The target is a DUF3846 domain-containing protein from Faecalibacterium.

Target sequence: MDRYMIVIPAKNRAFNMKCDDGDSMKLETLQKLVGGPIEPVPALLSAEWAREKNVDGILLLVNEEGLMNERPLTNQRASEMTAAELVGPAVVAAKRGDELIGFAKPVVETICAEWL

Starting binder sequence: MKKKLSEEEIEKFVEKYADKIRSHKDFEYFTDIELYYLIDSQINQGVPSNKEPLLEIEEFKKFIEENQ

Predicted structure:
């Protein structure tokens, strides 16, 4: 079963990516997308939603050093999803135990419709 | 009809047309890396967009048609 992560650019329309490493994405791919070392930030989601989708939570992955970049751009959508100030591109992933995994396609569609 | 493209083919298209793609308001702030992964997702991974604004760009439509 294919799994997907969602890329939320700072200012442009979000798009989906199929996971390239089983249920997950290679670290190299994630680092290229966010532009540096990965920092996971928990999204503001109800525990009921997480249990219904069989995940421990939703994380937004951002550049750990994003505020040190030459021209940090506020990511309004990612910031609203986490109640934190996030800059640069963000990648949306599921947390399952100690793993970062993608979402099944219907879950991706739900996230996009409700938040993006 | 779908044909997978090499990394080099997508990189070449982005190198040649990124400025034209970014002239459209829906793509104005995409980096070359974001354009690469956006295009790879649509062509190689079969990941449908909720909207298809990239298909409104003539150069991208031709790229898709030439690589069917």

All structures and outcomes here are computed predictions, plausible but untested by experiment.

## Mutant 1: P53E

P53E in the binder is expected to lower affinity for the target. In helix 3, proline only grazes target R13, whereas glutamate forms a salt bridge with it. However, binder S41 loses its hydrogen bond to the backbone of target N16, which may outweigh the new charge pair. The starting design remains the template, the best design so far and the base for the next mutant.

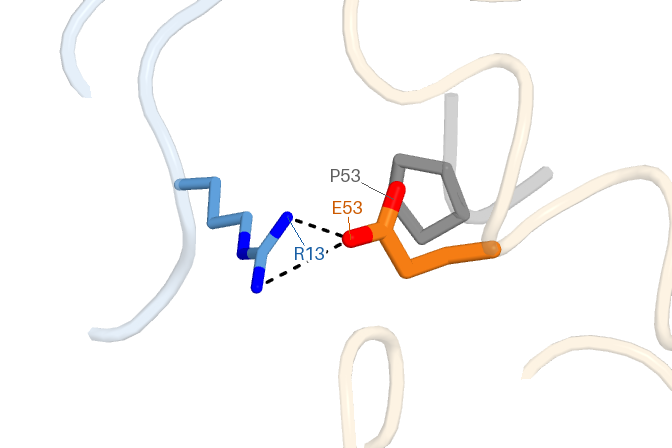
P53E beside target R13, with the old side chain in gray, the new one in orange and the target in blue. Only one of the repeated predictions is pictured each time, with dashes for its possible hydrogen bonds; only those that persist from model to model count as bonds in the text.

## Mutant 2: E28L

E28L leaves a binder predicted to be weaker. The loop glutamate makes only glancing contact with target N12, and the mutant cannot be placed reliably on the target. The contacts do not explain the loss, and E28 stays.

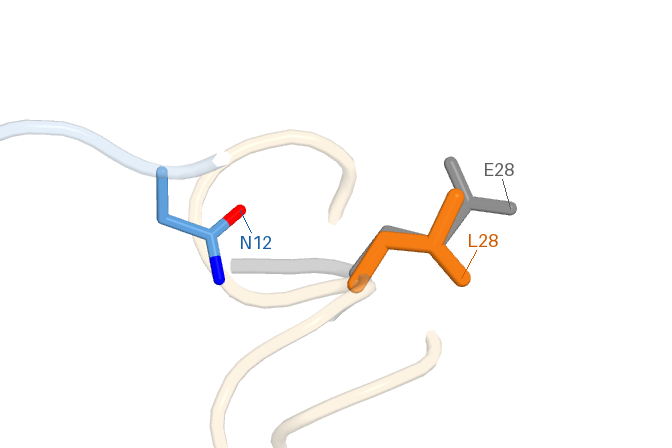
E28L near target N12.

## Mutant 3: D26T+Y29K

When you put D26T+Y29K into the binder, predicted affinity falls sharply. In the template loop, D26 skims target N12 and R13, while Y29 rests on target K11 and hydrogen bonds to N12 through its backbone. The mutant has no dependable binding pose. A lysine facing K11 could be repelled, but either swap may be responsible, and neither is kept.

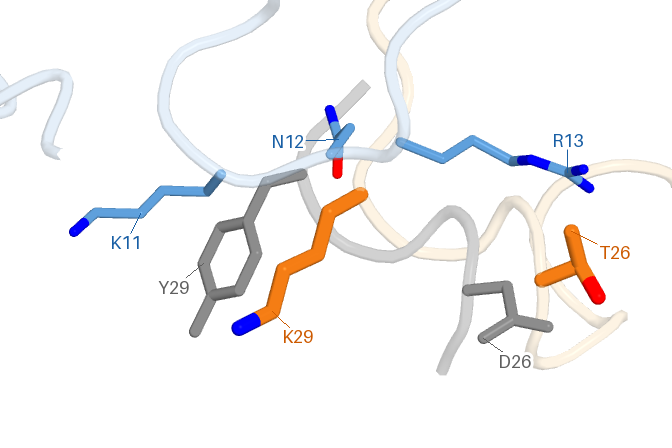
D26T+Y29K with target K11, N12 and R13.

## Mutant 4: F30M

F30M is expected to raise affinity for the target. The loop phenylalanine lies against target P9, N12 and F15. Methionine gives up P9, keeps N12 and F15, and adds a hydrogen bond from its backbone to N12. Its slimmer, flexible side chain may let the main chain settle into a better position. F30M joins the template.

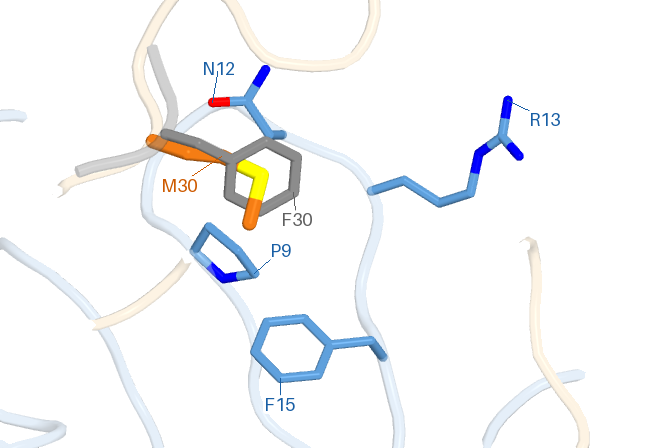
F30M among target P9, N12, R13 and F15.

## Mutant 5: I33T+V47Q

I33T+V47Q makes for weaker predicted binding. Position 33, in helix 2, still touches target K32. In the following loop, glutamine keeps valine's contact with target Y4 but loses target N16. Binder Q45 gains a hydrogen bond to the backbone of target K18, apparently too little to offset trading nonpolar side chains for polar ones. Both swaps are dropped.

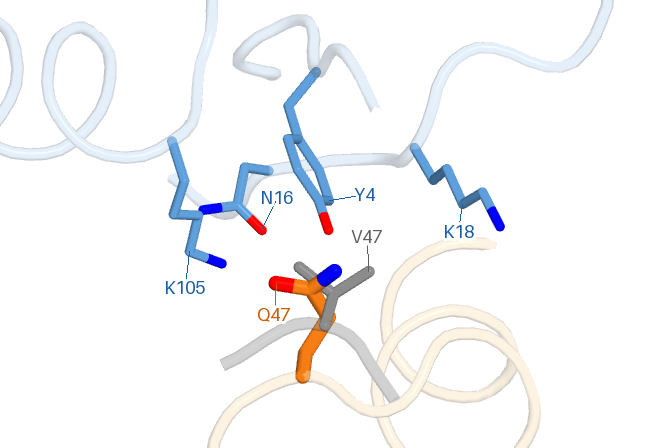
V47Q with target Y4, N16, K18 and K105.

## Mutant 6: F27D+I33Y

With F27D+I33Y in the binder, computed affinity falls steeply. Loop residue F27 only brushes target N12, and I33 leans on target K32. The mutant has no trustworthy placement. Losing the ring might unsettle the loop, or tyrosine might crowd K32, but the effects cannot be separated. The template is unchanged.

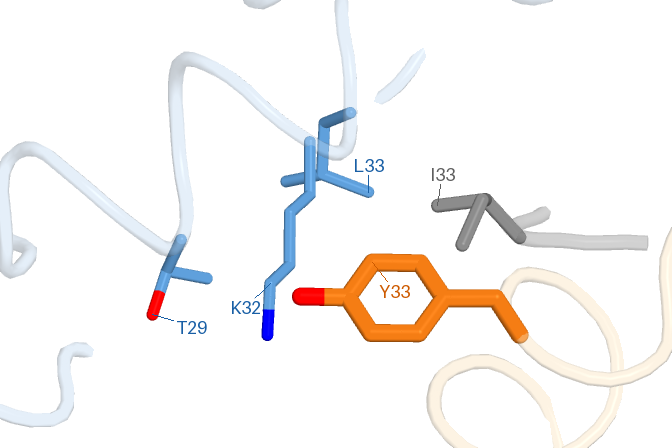
I33Y with target T29, K32 and L33.

## Mutant 7: Q45A+P53S

Q45A+P53S is expected to leave affinity about intact. In helix 2, alanine touches target K18 as glutamine does, while serine gives up proline's faint contact with target R13. Binder S49 gains contact with target F15 and a hydrogen bond to the backbone of target N16. Either the old side chains matter little or the changes cancel. The swaps are not carried forward.

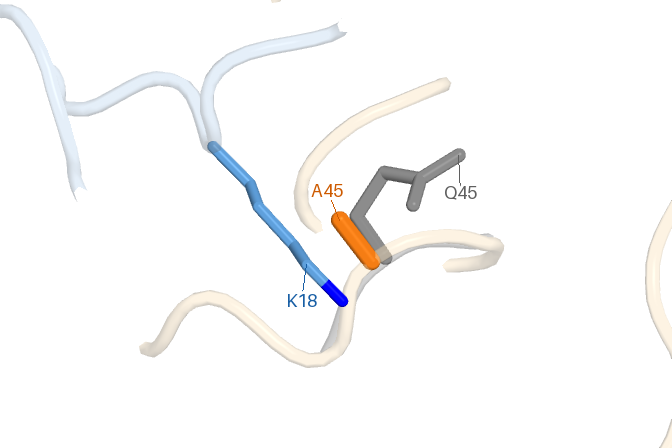
Q45A beside target K18.

## Mutant 8: D26N+F27D

D26N+F27D leaves a weaker binder in the prediction. In the template, the D26 backbone hydrogen bonds to target N12. The asparagine has no lasting target contact, and position 27 moves from grazing N12 to grazing target K11. Binder Y29 and M30 also lose their backbone hydrogen bonds to N12, and binder E34 replaces Y37 against target F15. The original pair probably helps shape the loop around N12, and it stays.

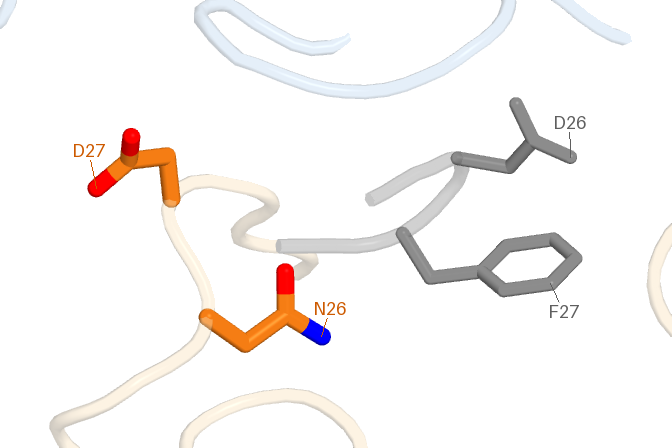
D26N+F27D, with the old binder laid onto the new pose and no target residue near enough to draw.

## Mutant 9: N50Y+P53E

When you put N50Y+P53E into the binder, predicted affinity rises greatly. Loop residue N50 hardly reaches target R13. Tyrosine lies against target R13 and F15 and hydrogen bonds to the R13 backbone, while E53 forms a salt bridge with R13. The backbone of binder S49 also bonds to R13, and binder S49 and E34 take over from M30 and Y37 against F15.

Tyrosine suits such a site because its ring can cover both an arginine and an aromatic neighbour while its hydroxyl makes a hydrogen bond. Since P53E alone is unfavorable in the starting design, Y50 is the likelier source of the gain, though the swaps may cooperate. Both enter the template.

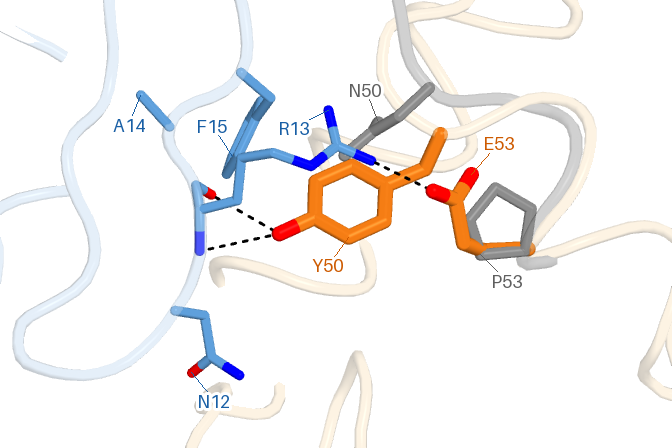
N50Y+P53E with target N12, R13, A14 and F15.

## Mutant 10: Y50S

Y50S is expected to lower affinity substantially. Serine scarcely reaches target R13 and loses the hydrogen bond to it, along with the contact with target F15. Binder S49 loses its hydrogen bonds to target R13 and N16, and binder M30 and Y37 return to F15 in place of E34. Because E53 is still present, this mutant isolates the importance of Y50, which is retained.

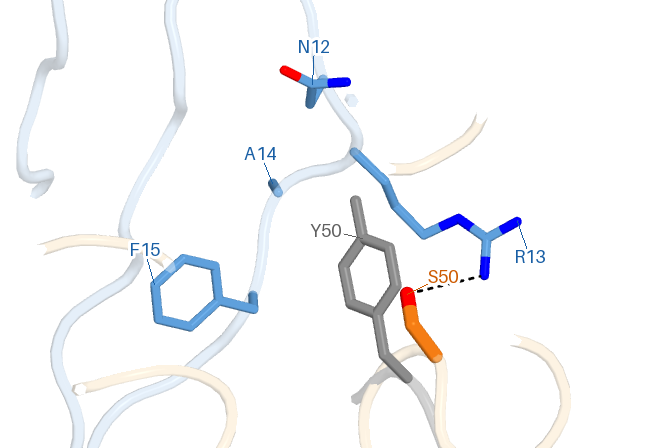
Y50S with target N12, R13, A14 and F15.

## Mutant 11: S49N

S49N yields a binder modelled as weaker. Asparagine in this loop keeps the contact with target F15 and the hydrogen bond to the backbone of target N16, and it now rests against N16 too. Its own backbone, however, no longer bonds to target R13. The smaller serine may allow a closer approach, and it stays.

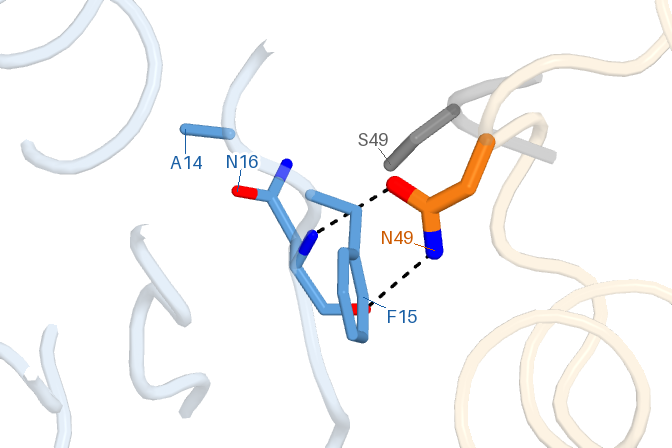
S49N beside target A14, F15 and N16.

## Mutant 12: E7R+E34K

Put E7R+E34K into the binder and predicted affinity plunges. E7, in helix 1, only skims target K32, whereas E34, in helix 2, sits against target P9, F15 and P89. No reliable pose emerges for the mutant. Reversing these charges may be costly against a surface rich in lysine and arginine. E34K is the likelier cause but is not tested alone, and both glutamates remain.

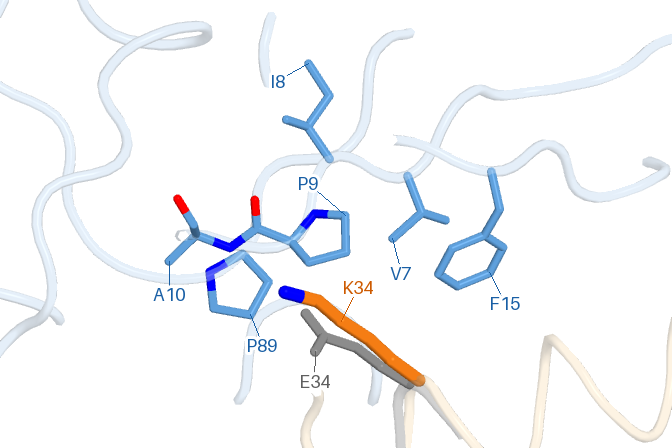
E34K, laid onto the earlier design's pose, with target residues including P9, F15 and P89.

## Mutant 13: Y37T+V47N

Y37T+V47N is expected to cut affinity severely. Y37, in helix 2, covers target M17, T29 and L33, and V47 meets target Y4 and N16. The mutant's position on the target is uncertain. Threonine is probably too short to fill the ring's place, and asparagine is more polar than valine, so either could contribute. Neither is kept.

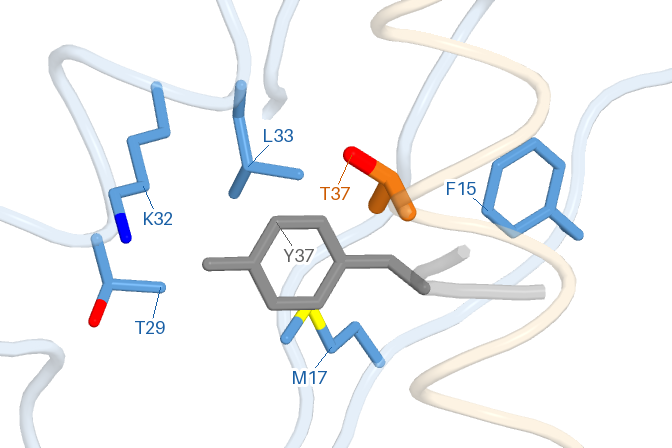
Y37T among target F15, M17, T29, K32 and L33.

## Mutant 14: Y29Q

Y29Q leaves a binder predicted to be much weaker. Glutamine still lies against target K11, and binder M30 even regains target F15, so the contacts do not account for the drop. Perhaps a rigid ring supports the lysine's hydrocarbon stem, or the binder's own loop, better than a flexible amide can. Y29 stays.

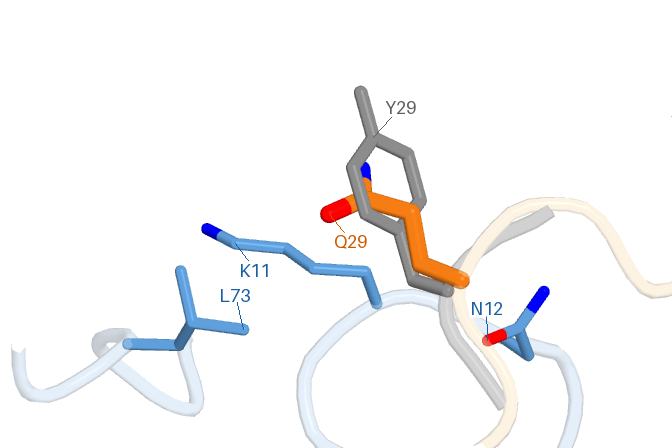
Y29Q with target K11, N12 and L73.

## Mutant 15: E28P

When E28P goes into the binder, computed affinity falls. Both residues just graze target N12, so the contacts offer no explanation. Proline restricts the backbone, but leucine is also unfavorable here, which hints that glutamate's charge or polarity is useful. The template keeps E28.

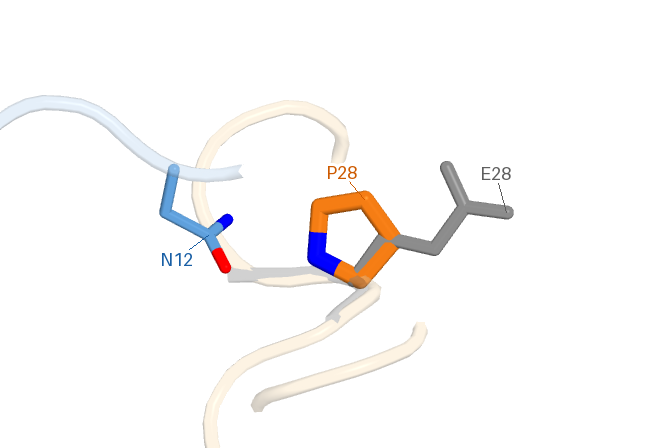
E28P near target N12.

## Mutant 16: I33L+Y37K

I33L+Y37K is expected to lower affinity greatly. The new leucine keeps target K32 and adds target L33. Lysine abandons the target patch of M17, T29 and L33 for F15. Binder M30 picks up target P9 and F15, while binder S49 loses its hydrogen bond to the target N16 backbone. Uncovering a largely nonpolar patch is a plausible cause, consistent with mutant 13, though neither mutant changes Y37 alone. Both swaps are discarded.

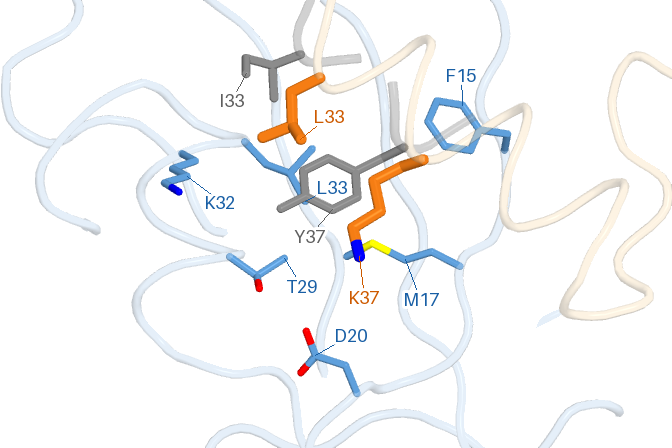
I33L+Y37K with target F15, M17, D20, T29, K32 and L33.

## Mutant 17: L38G

L38G gives a weaker binder as modelled. Leucine in helix 2 presses on target F15, which glycine can hardly reach. Binder E34 and S49 also leave F15, and S49 loses its hydrogen bond to the target N16 backbone. Binder M30 and Y37 move onto F15 and Y29 meets target L73, apparently without compensating. Glycine probably leaves a gap and may loosen the helix, so L38 stays.

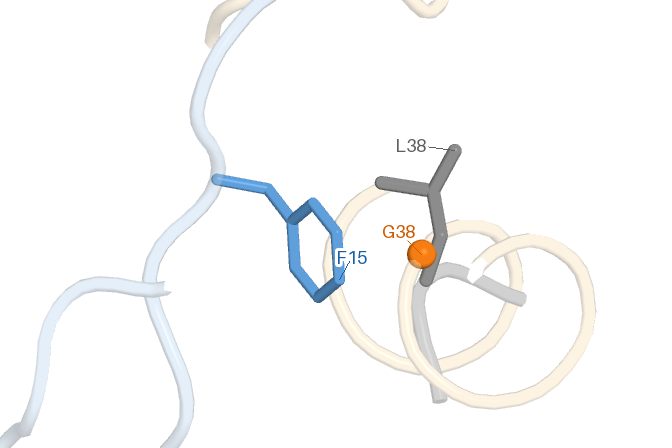
L38G beside target F15.

## Mutant 18: E7D

When you put E7D into the binder, predicted affinity falls. Glutamate lightly touches target K32, while aspartate has no persistent target contact. The charge is the same, so shorter reach or aspartate's poorer fit to a helix may be the reason. E7 is retained.

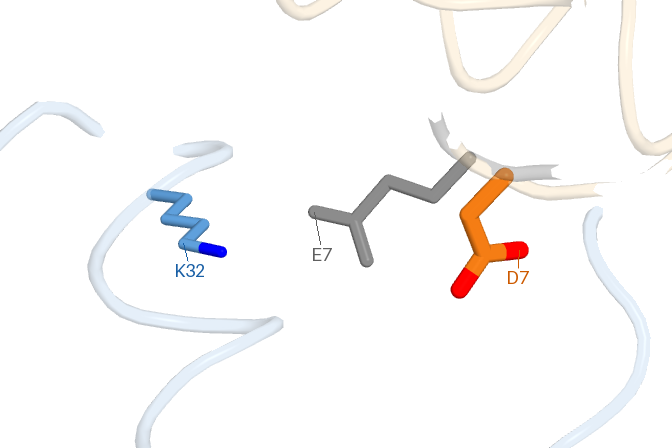
E7D near target K32.

## Mutant 19: I33T+S49E

I33T+S49E is expected to reduce affinity sharply. Threonine still meets target K32. Glutamate lies against target F15 and N16 and hydrogen bonds to N16, but serine's bonds to target R13 and the N16 backbone are gone. As with S49N, a larger residue may displace the loop. I33T also appears in mutant 5 and may share the blame. Neither swap is adopted.

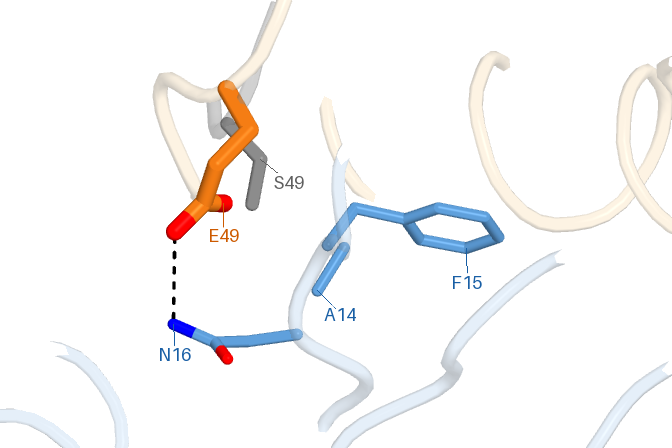
S49E beside target A14, F15 and N16.

## What the target wants

The best design overall is the starting binder with F30M+N50Y+P53E. It is predicted to bind much more strongly than the start, and its interface is modelled with confidence.

Final binder sequence: MKKKLSEEEIEKFVEKYADKIRSHKDFEYMTDIELYYLIDSQINQGVPSYKEELLEIEEFKKFIEENQ

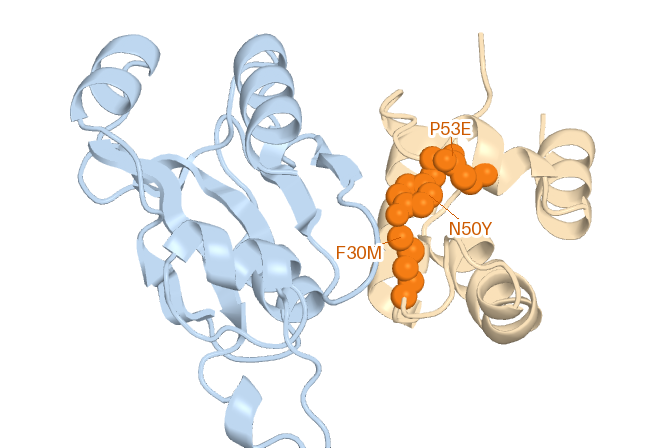
The whole final complex, with the target in pale blue, the binder in pale orange and the side chains that differ from the start as orange spheres.

The predictions favor a binder that surrounds target F15 and hydrogen bonds along the stretch from N12 to N16. The clearest preference is for tyrosine at binder position 50, spanning target R13 and F15. Beside it, the small S49 bonds to target R13 and N16. E53 adds a salt bridge to R13, but has no demonstrated benefit of its own.

On helix 2, the predictions favor a nonpolar L38 against target F15. They also appear to favor a large aromatic at 37 over target M17, T29 and L33, and glutamate at 34 against target P9, F15 and P89. That evidence comes from paired swaps, as does the case for nonpolar I33 on target K32 and loop residue V47 on target Y4.

In the loop before helix 2, the favored residues are tyrosine at 29 against target K11 and methionine at 30, with the backbones of D26 and M30 bonded to target N12.

The predictions argue against shrinking the binder's Y50 or L38, enlarging S49, or removing the rings of Y29 or Y37. Every mutant that introduces lysine or arginine fares much worse, although each carries another swap. Even the peripheral E7 and E28 are best kept, since a residue that scarcely meets the target can still matter to predicted binding.